Nanobody edits against a Streptomyces UDP binding domain-containing protein

Target, a UDP binding domain-containing protein from Streptomyces (possibly a single domain): MPHPYPPEFRARAIAMLGAAFKASTNDVRESPALAAAGRLHECGARVTVHDPVAIPTAARRHPELEYASDVAGAVAGADVVVVGTEWPQYQEIGPEALAGLVTGRTVVDFRNVLVGDRWAAAGWTVHPVGRPSTTPAKYDA

Starting nanobody, numbered sequentially: QVQLVESGGGLVQAGGSLRLSCAASGSVPSKQFVGWYRQAPGKQRELVAAINNNDGTFYADSVKGRFTLSRDNAKNTVYLQMNSLKPEDTAVYYCNVPRPPKYWGQGTQVTVSS

Backbone model:
Amino acid sequence: MPHPYPPEFRARAIAMLGAAFKASTNDVRESPALAAAGRLHECGARVTVHDPVAIPTAARRHPELEYASDVAGAVAGADVVVVGTEWPQYQEIGPEALAGLVTGRTVVDFRNVLVGDRWAAAGWTVHPVGRPSTTPAKYDA
Amino acid sequence: QVQLVESGGGLVQAGGSLRLSCAASGSVPSKQFVGWYRQAPGKQRELVAAINNNDGTFYADSVKGRFTLSRDNAKNTVYLQMNSLKPEDTAVYYCNVPRPPKYWGQGTQVTVSS
């Protein structure tokens, strides 16, 4: 399978916030977030996933990924934080709260739920684009 | 190849102190993120403290004010100074870097008796 991301992702730590298909469920079937996490892992990234309810289901489907029981554990050391499911707790995260935990201040917002100006003001690079084929990459070009 | 070795654990009484070391060998970047995690019996592994590549720090609420991170880049070692220890701090402590492949060593046991 071709890897959609170049070698610089192979050594990267990526936090995926969200595994469920949508908020308020533990269903991971056809989850763009979990599919992206799996593909990033195949490209050589260390991917750690958090979800408030879907971790047991996600771990059965993708046992190769690392899972964290809270947001701090998921983002610890991350080069990139991805918001993959629109859970309210992810929308409430302050970018300042994560700054001491991450290695890189880059956030990818699959669901466009973050206040991008607030994150940018706190020194984060904010991308509304993901790089699994299921996101509209043309908006970033 | 990077190998991480945790050391410094032991048995202490409540109120005591321990200093854990996370020593890295091999090809290690000088400003590597290091996280300290702990796992008590029957519980999930939890992040307790971390120091990032810009010396930013994180402390879990349960240890804030009692635990302090420091780094000696010349020795490729991160230290976790644990003061005012409580019985609930009893766990195996691990250090980890966010690099593939996933690696969790044997850790170092900390036991705090009352």

All structures and binding outcomes here were computed predictions, not measurements.

Round 1. N53L was predicted to be strongly deleterious. In CDR2, N53 had rested against target T103 and hydrogen-bonded to its backbone. Leucine is similar in size but cannot make that bond, which may explain why the variant had no reliable pose. The starting nanobody remained the working design.

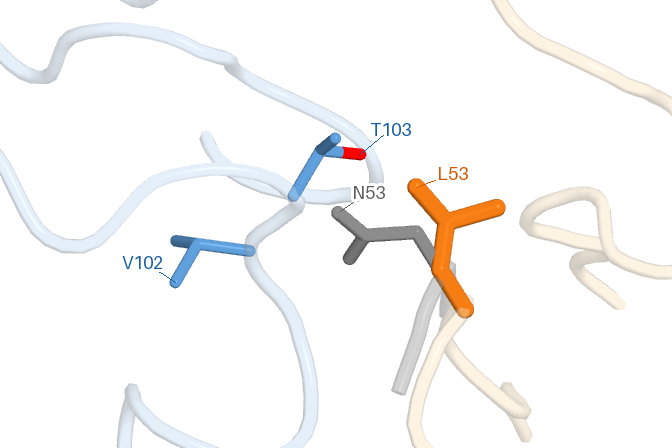
N53L near target V102 and T103, with the old side chain gray, the new one orange and target residues blue. In every panel, a dashed line is a polar contact in that particular model; some don't hold up in repeat predictions, and the text doesn't count them.

Round 2. For F33V, the prediction was deleterious. The CDR1 ring had covered target A76 and G77, whereas valine reached only G77. The nanobody shifted, gaining CDR3 contacts but losing the bond from N53 to target T103. The ring's bulk may have helped hold CDR2 in position.

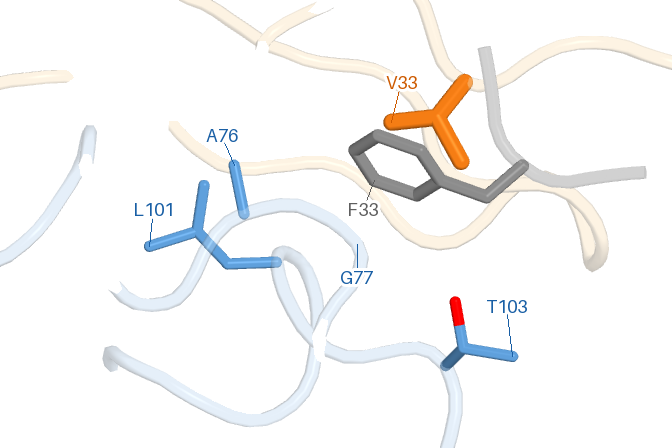
F33V beside target A76, G77, L101 and T103.

Round 3. F58L was predicted to have a strongly deleterious effect. This CDR2 ring had lain against target A72 and L101, and with leucine the nanobody could not be placed reliably. Hydrophobicity alone was apparently insufficient for a patch that may need a broader, flatter side chain.

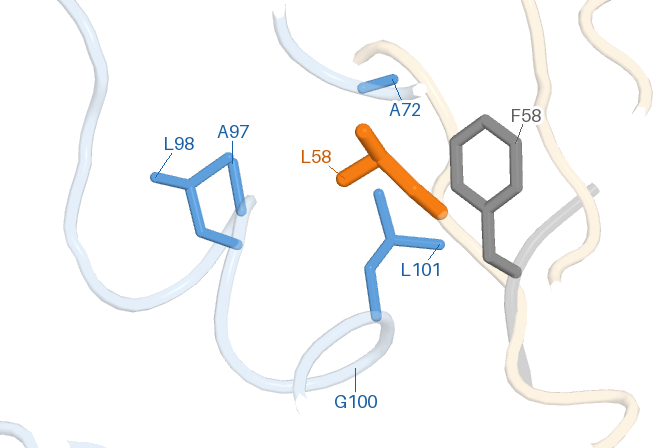
F58L with target A72, G100 and L101.

Round 4. N53Y came out as strongly deleterious in the prediction, and no convincing complex emerged. Tyrosine can hydrogen-bond, but its hydroxyl sits much farther out than the asparagine amide, probably too far to replace the bond to the backbone of target T103.

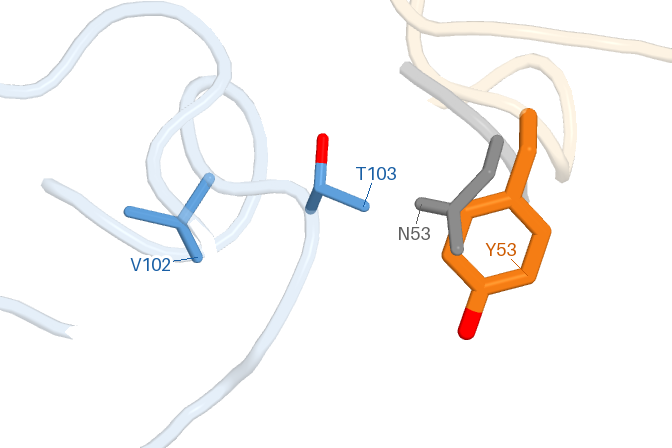
N53Y laid onto the earlier pose, beside target V102 and T103.

Round 5. N96T, in CDR3, was predicted to be deleterious. Asparagine had only grazed target R46, and threonine made no consistent contact, while the backbone of binder P100 gained a hydrogen bond to R46. These contacts did not explain the decline.

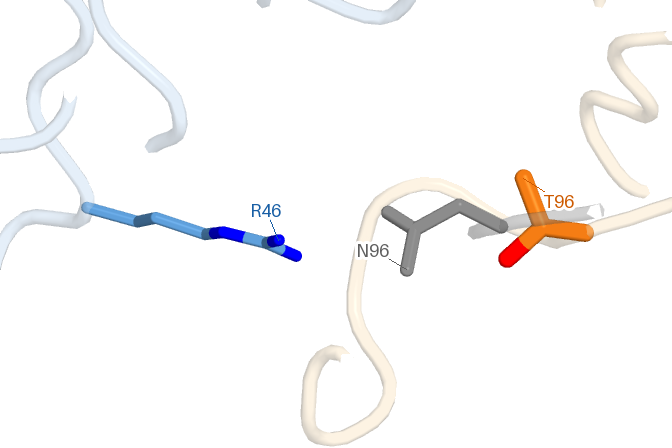
N96T near target R46.

Round 6. Together, F33V/R99G/K102N were predicted to be strongly deleterious. The original residues had covered target A76 and G77, brushed A11 and R46, and leaned on E66, respectively. With all three shortened, no dependable pose remained. F33V had done less harm alone, suggesting that the CDR3 edits contributed, though their shares could not be separated.

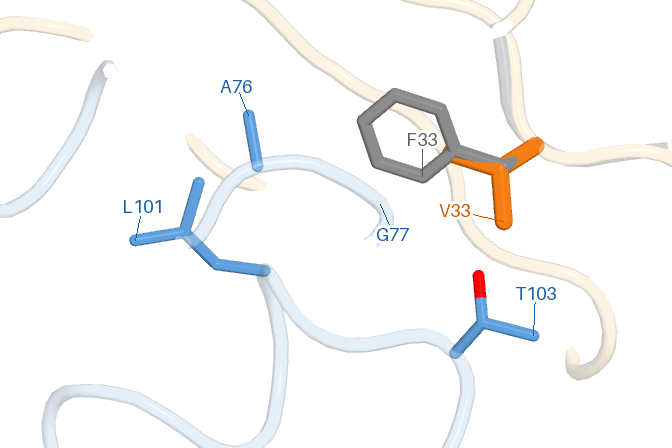
F33V laid onto the earlier pose, near target A76 and G77.

Round 7. The prediction for F33M was strongly deleterious. Methionine kept the contacts with target A76 and G77 and added L101, but the pose moved. Binder N52 lost its bond to target A99, and N53 came away from target T103. As with valine, new CDR3 contacts apparently could not compensate for disturbing CDR2.

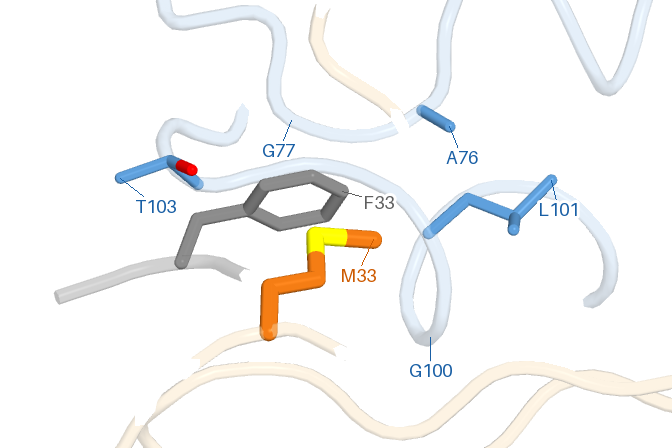
F33M among target A76, G77, L101 and T103.

Round 8. F58Y/P100G/K102R was predicted to be beneficial and became the working design. Y58 kept an aromatic ring against target A72 and L101. G100 replaced proline's packing against target R46 with a backbone hydrogen bond. R102 formed a salt bridge with target E66, which lysine had merely touched, although it also lay against the like-charged target R46. Binder N52 gained packing with target G100. The new polar contacts plausibly helped, but no edit was tested alone.

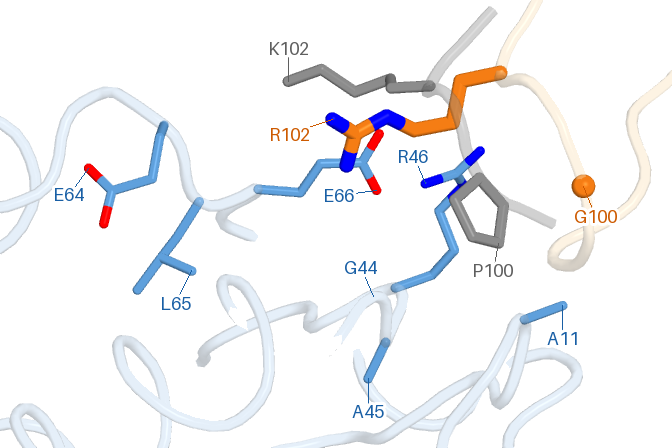
K102R and P100G near target R46 and E66.

Round 9. P29D/F33V/N53S was predicted to be strongly deleterious. Binder position 29 made no lasting contact before or after. V33 only skimmed target G77 and L101, and S53 lost the hold on target T103. The pose shifted, and binder G100 and R102 lost contacts with target R46. The edits at 33 and 53 were the likelier causes, given the earlier sensitivity of both positions.

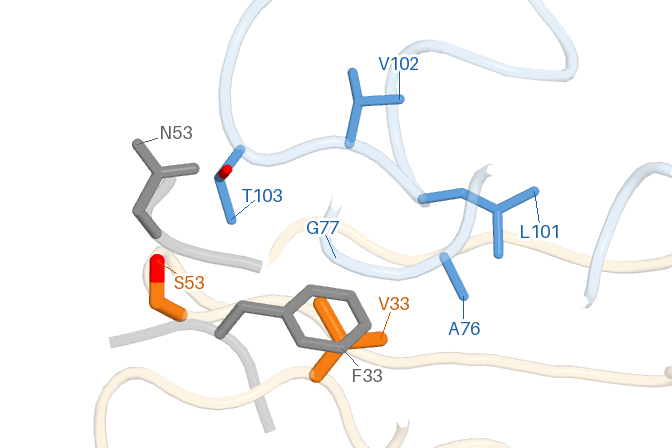
F33V and N53S with target G77, L101 and T103.

Round 10. A strongly deleterious effect was predicted for G56N/P98I/P101L. Binder positions 56 and 101 made only glancing contacts before and after. P98 had sat against target A13 and G77, but isoleucine kept only G77. Binder L47 also lost its packing with target A76, R99 its salt bridge to target D79, and R102 its packing with target E66. Replacing two prolines may have loosened CDR3, though no single edit could be blamed.

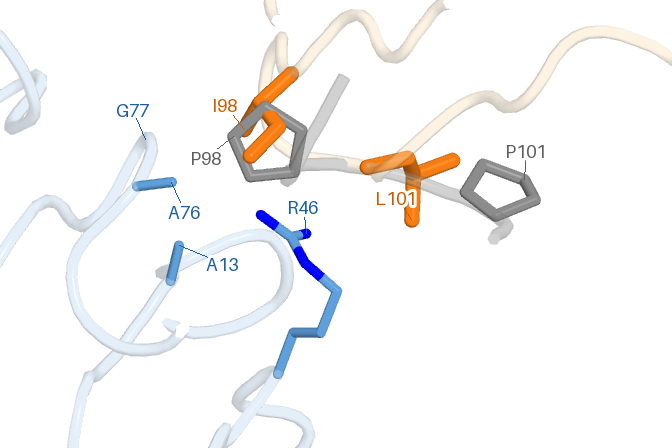
P98I and P101L near target A13, R46 and G77.

Round 11. N52Y was strongly deleterious by prediction. The small CDR2 amide had hydrogen-bonded to the backbone of target A99 and V102 while nestling against target G100. Tyrosine left no credible pose, probably because its ring could not fit so close to that loop.

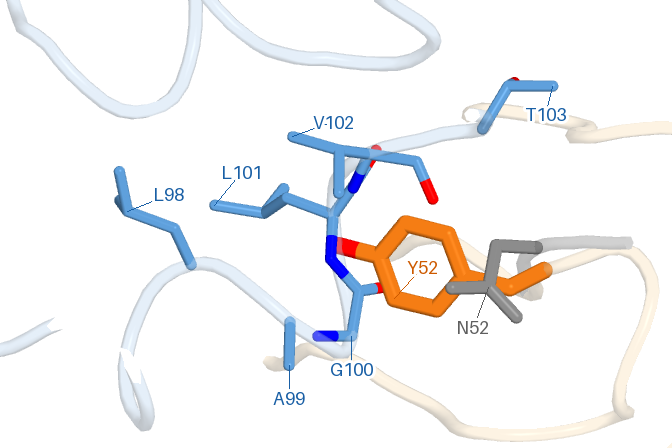
N52Y laid onto the earlier pose, beside target residues L98 to T103.

Round 12. P98Q was predicted to be neutral and was not kept. Glutamine exchanged packing against target A13 and G77 for hydrogen bonds to target R46 and the A76 backbone, and binder R102 gained one to target T48. The L47, R99 and R102 contacts lost in round 10 disappeared again, so gains and losses seemed to cancel.

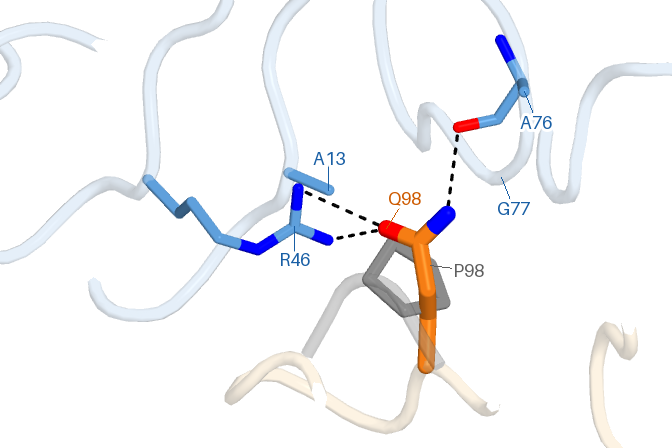
P98Q among target A13, R46, A76 and G77.

Round 13. With R99P, the predicted effect was deleterious. Proline settled against target A13 and G77 but gave up the salt bridge to target D79, and binder R102 lost its bridge to target E66. The added nonpolar contact apparently did not repay the loss of both charge pairs.

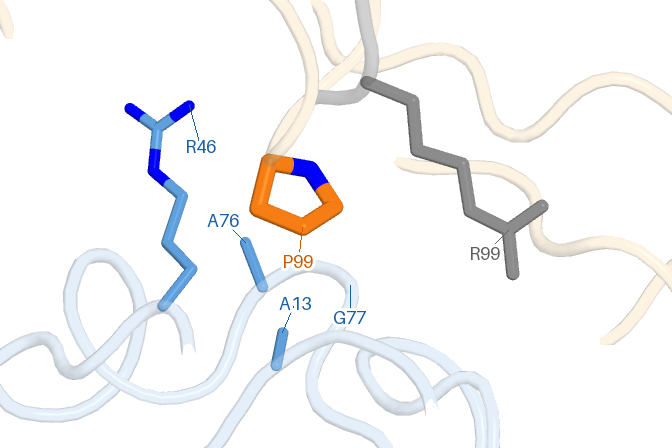
R99P near target A13 and G77, with the old binder laid onto the new pose.

Round 14. N53T/T57Q/G100E was predicted to be strongly deleterious. T53 no longer engaged target T103, Q57 lost a faint contact with target G100, and E100 only brushed target R46, where glycine had made a backbone bond. Glutamate formed no salt bridge despite the opposite charge. Either lost hydrogen bond could have mattered.

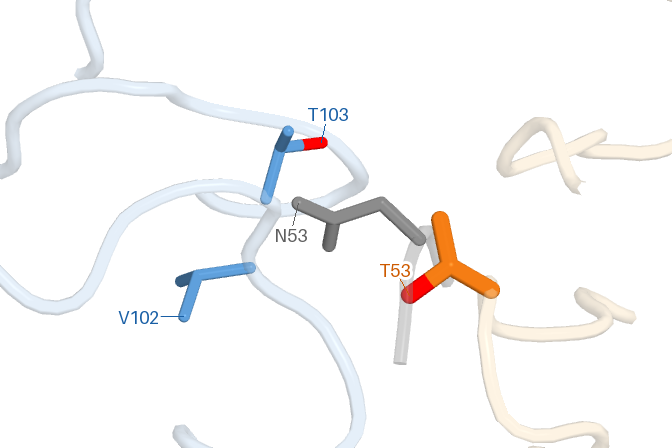
N53T beside target V102 and T103.

Round 15. P101G gave a deleterious prediction. Both residues made only light contact with target R46, but neighbouring binder G100 lost its backbone bond to that arginine. Two consecutive glycines may have left the loop too flexible, suggesting that proline's role was to shape it.

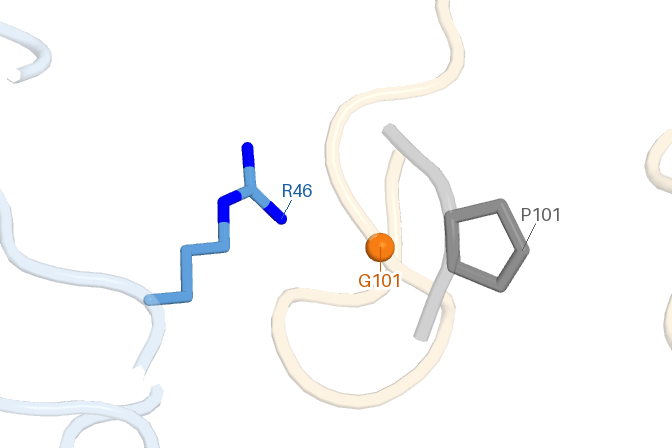
P101G near target R46.

Round 16. In combination, N52Y/T57I/G100N were predicted to be strongly deleterious, and no trustworthy pose was found. N52 had bonded to the backbone of target A99 and V102, T57 had grazed that loop, and binder G100 had bonded to target R46. N52Y alone had behaved the same way, so little could be learned about the other two edits.

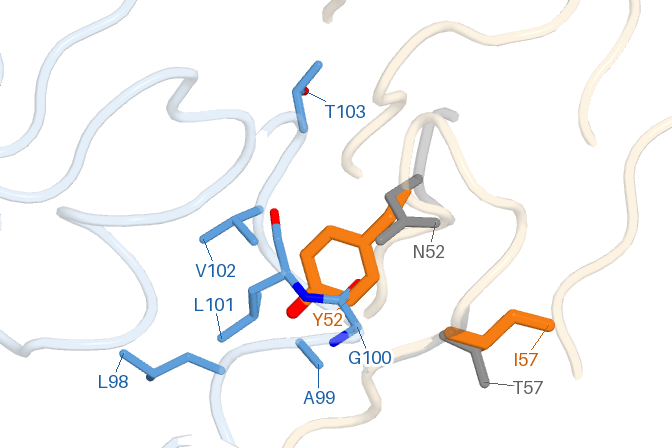
N52Y and T57I laid onto the earlier pose, near target A99, G100 and V102.

Round 17. P98R was predicted to be beneficial and entered the working design. Arginine retained proline's packing against target A13 and G77 and added A78. It also hydrogen-bonded to target T48 and the backbone of I14, A74 and A76. Its long stem and multiple hydrogen-bond donors seemed to combine what proline and glutamine had offered separately. This apparently outweighed three lost contacts: binder L47 with target A76, binder R99 with target D79, and binder G100 with target R46.

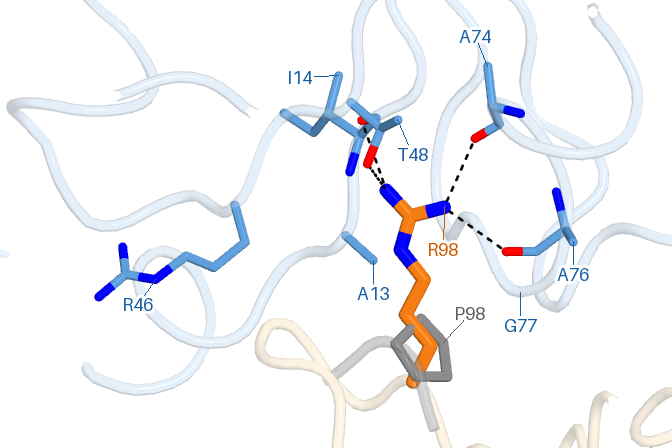
P98R among target A13, I14, T48, A74, A76 and G77.

The best design overall carried F58Y/P98R/P100G/K102R from rounds 8 and 17. Together these edits were predicted to be strongly beneficial relative to the start, with a confidently modelled interface.

Final nanobody: QVQLVESGGGLVQAGGSLRLSCAASGSVPSKQFVGWYRQAPGKQRELVAAINNNDGTYYADSVKGRFTLSRDNAKNTVYLQMNSLKPEDTAVYYCNVRRGPRYWGQGTQVTVSS

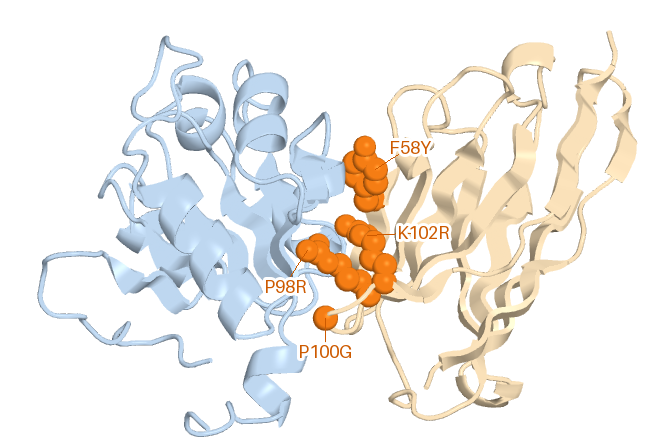
The whole final complex, with the target pale blue, the binder pale orange and side chains that differ from the start as orange spheres.

The predictions favored a binder that hydrogen-bonded to this target's exposed backbone and covered its nonpolar patches with rings. Binder N52 and N53 supplied compact amides for target residues A99 to T103, and every variant replacing either fared much worse. Binder position 33 did best as phenylalanine over target A76 and G77. Position 58 accepted phenylalanine or tyrosine against target A72 and L101, with framework L47 also touching A72.

In CDR3, the predictions favored arginine at 98, which both packed and made several hydrogen bonds, and proline at 101. R102 paired with target E66, though its benefit was seen only alongside Y58 and G100 in the binder. The predictions argued against aliphatic replacements for the rings, tyrosine in place of either CDR2 contact asparagine, threonine at 96, proline at 99 and glycine at 101. Extra CDR3 contacts were not favored when they came at the cost of CDR2's bonds to the target backbone.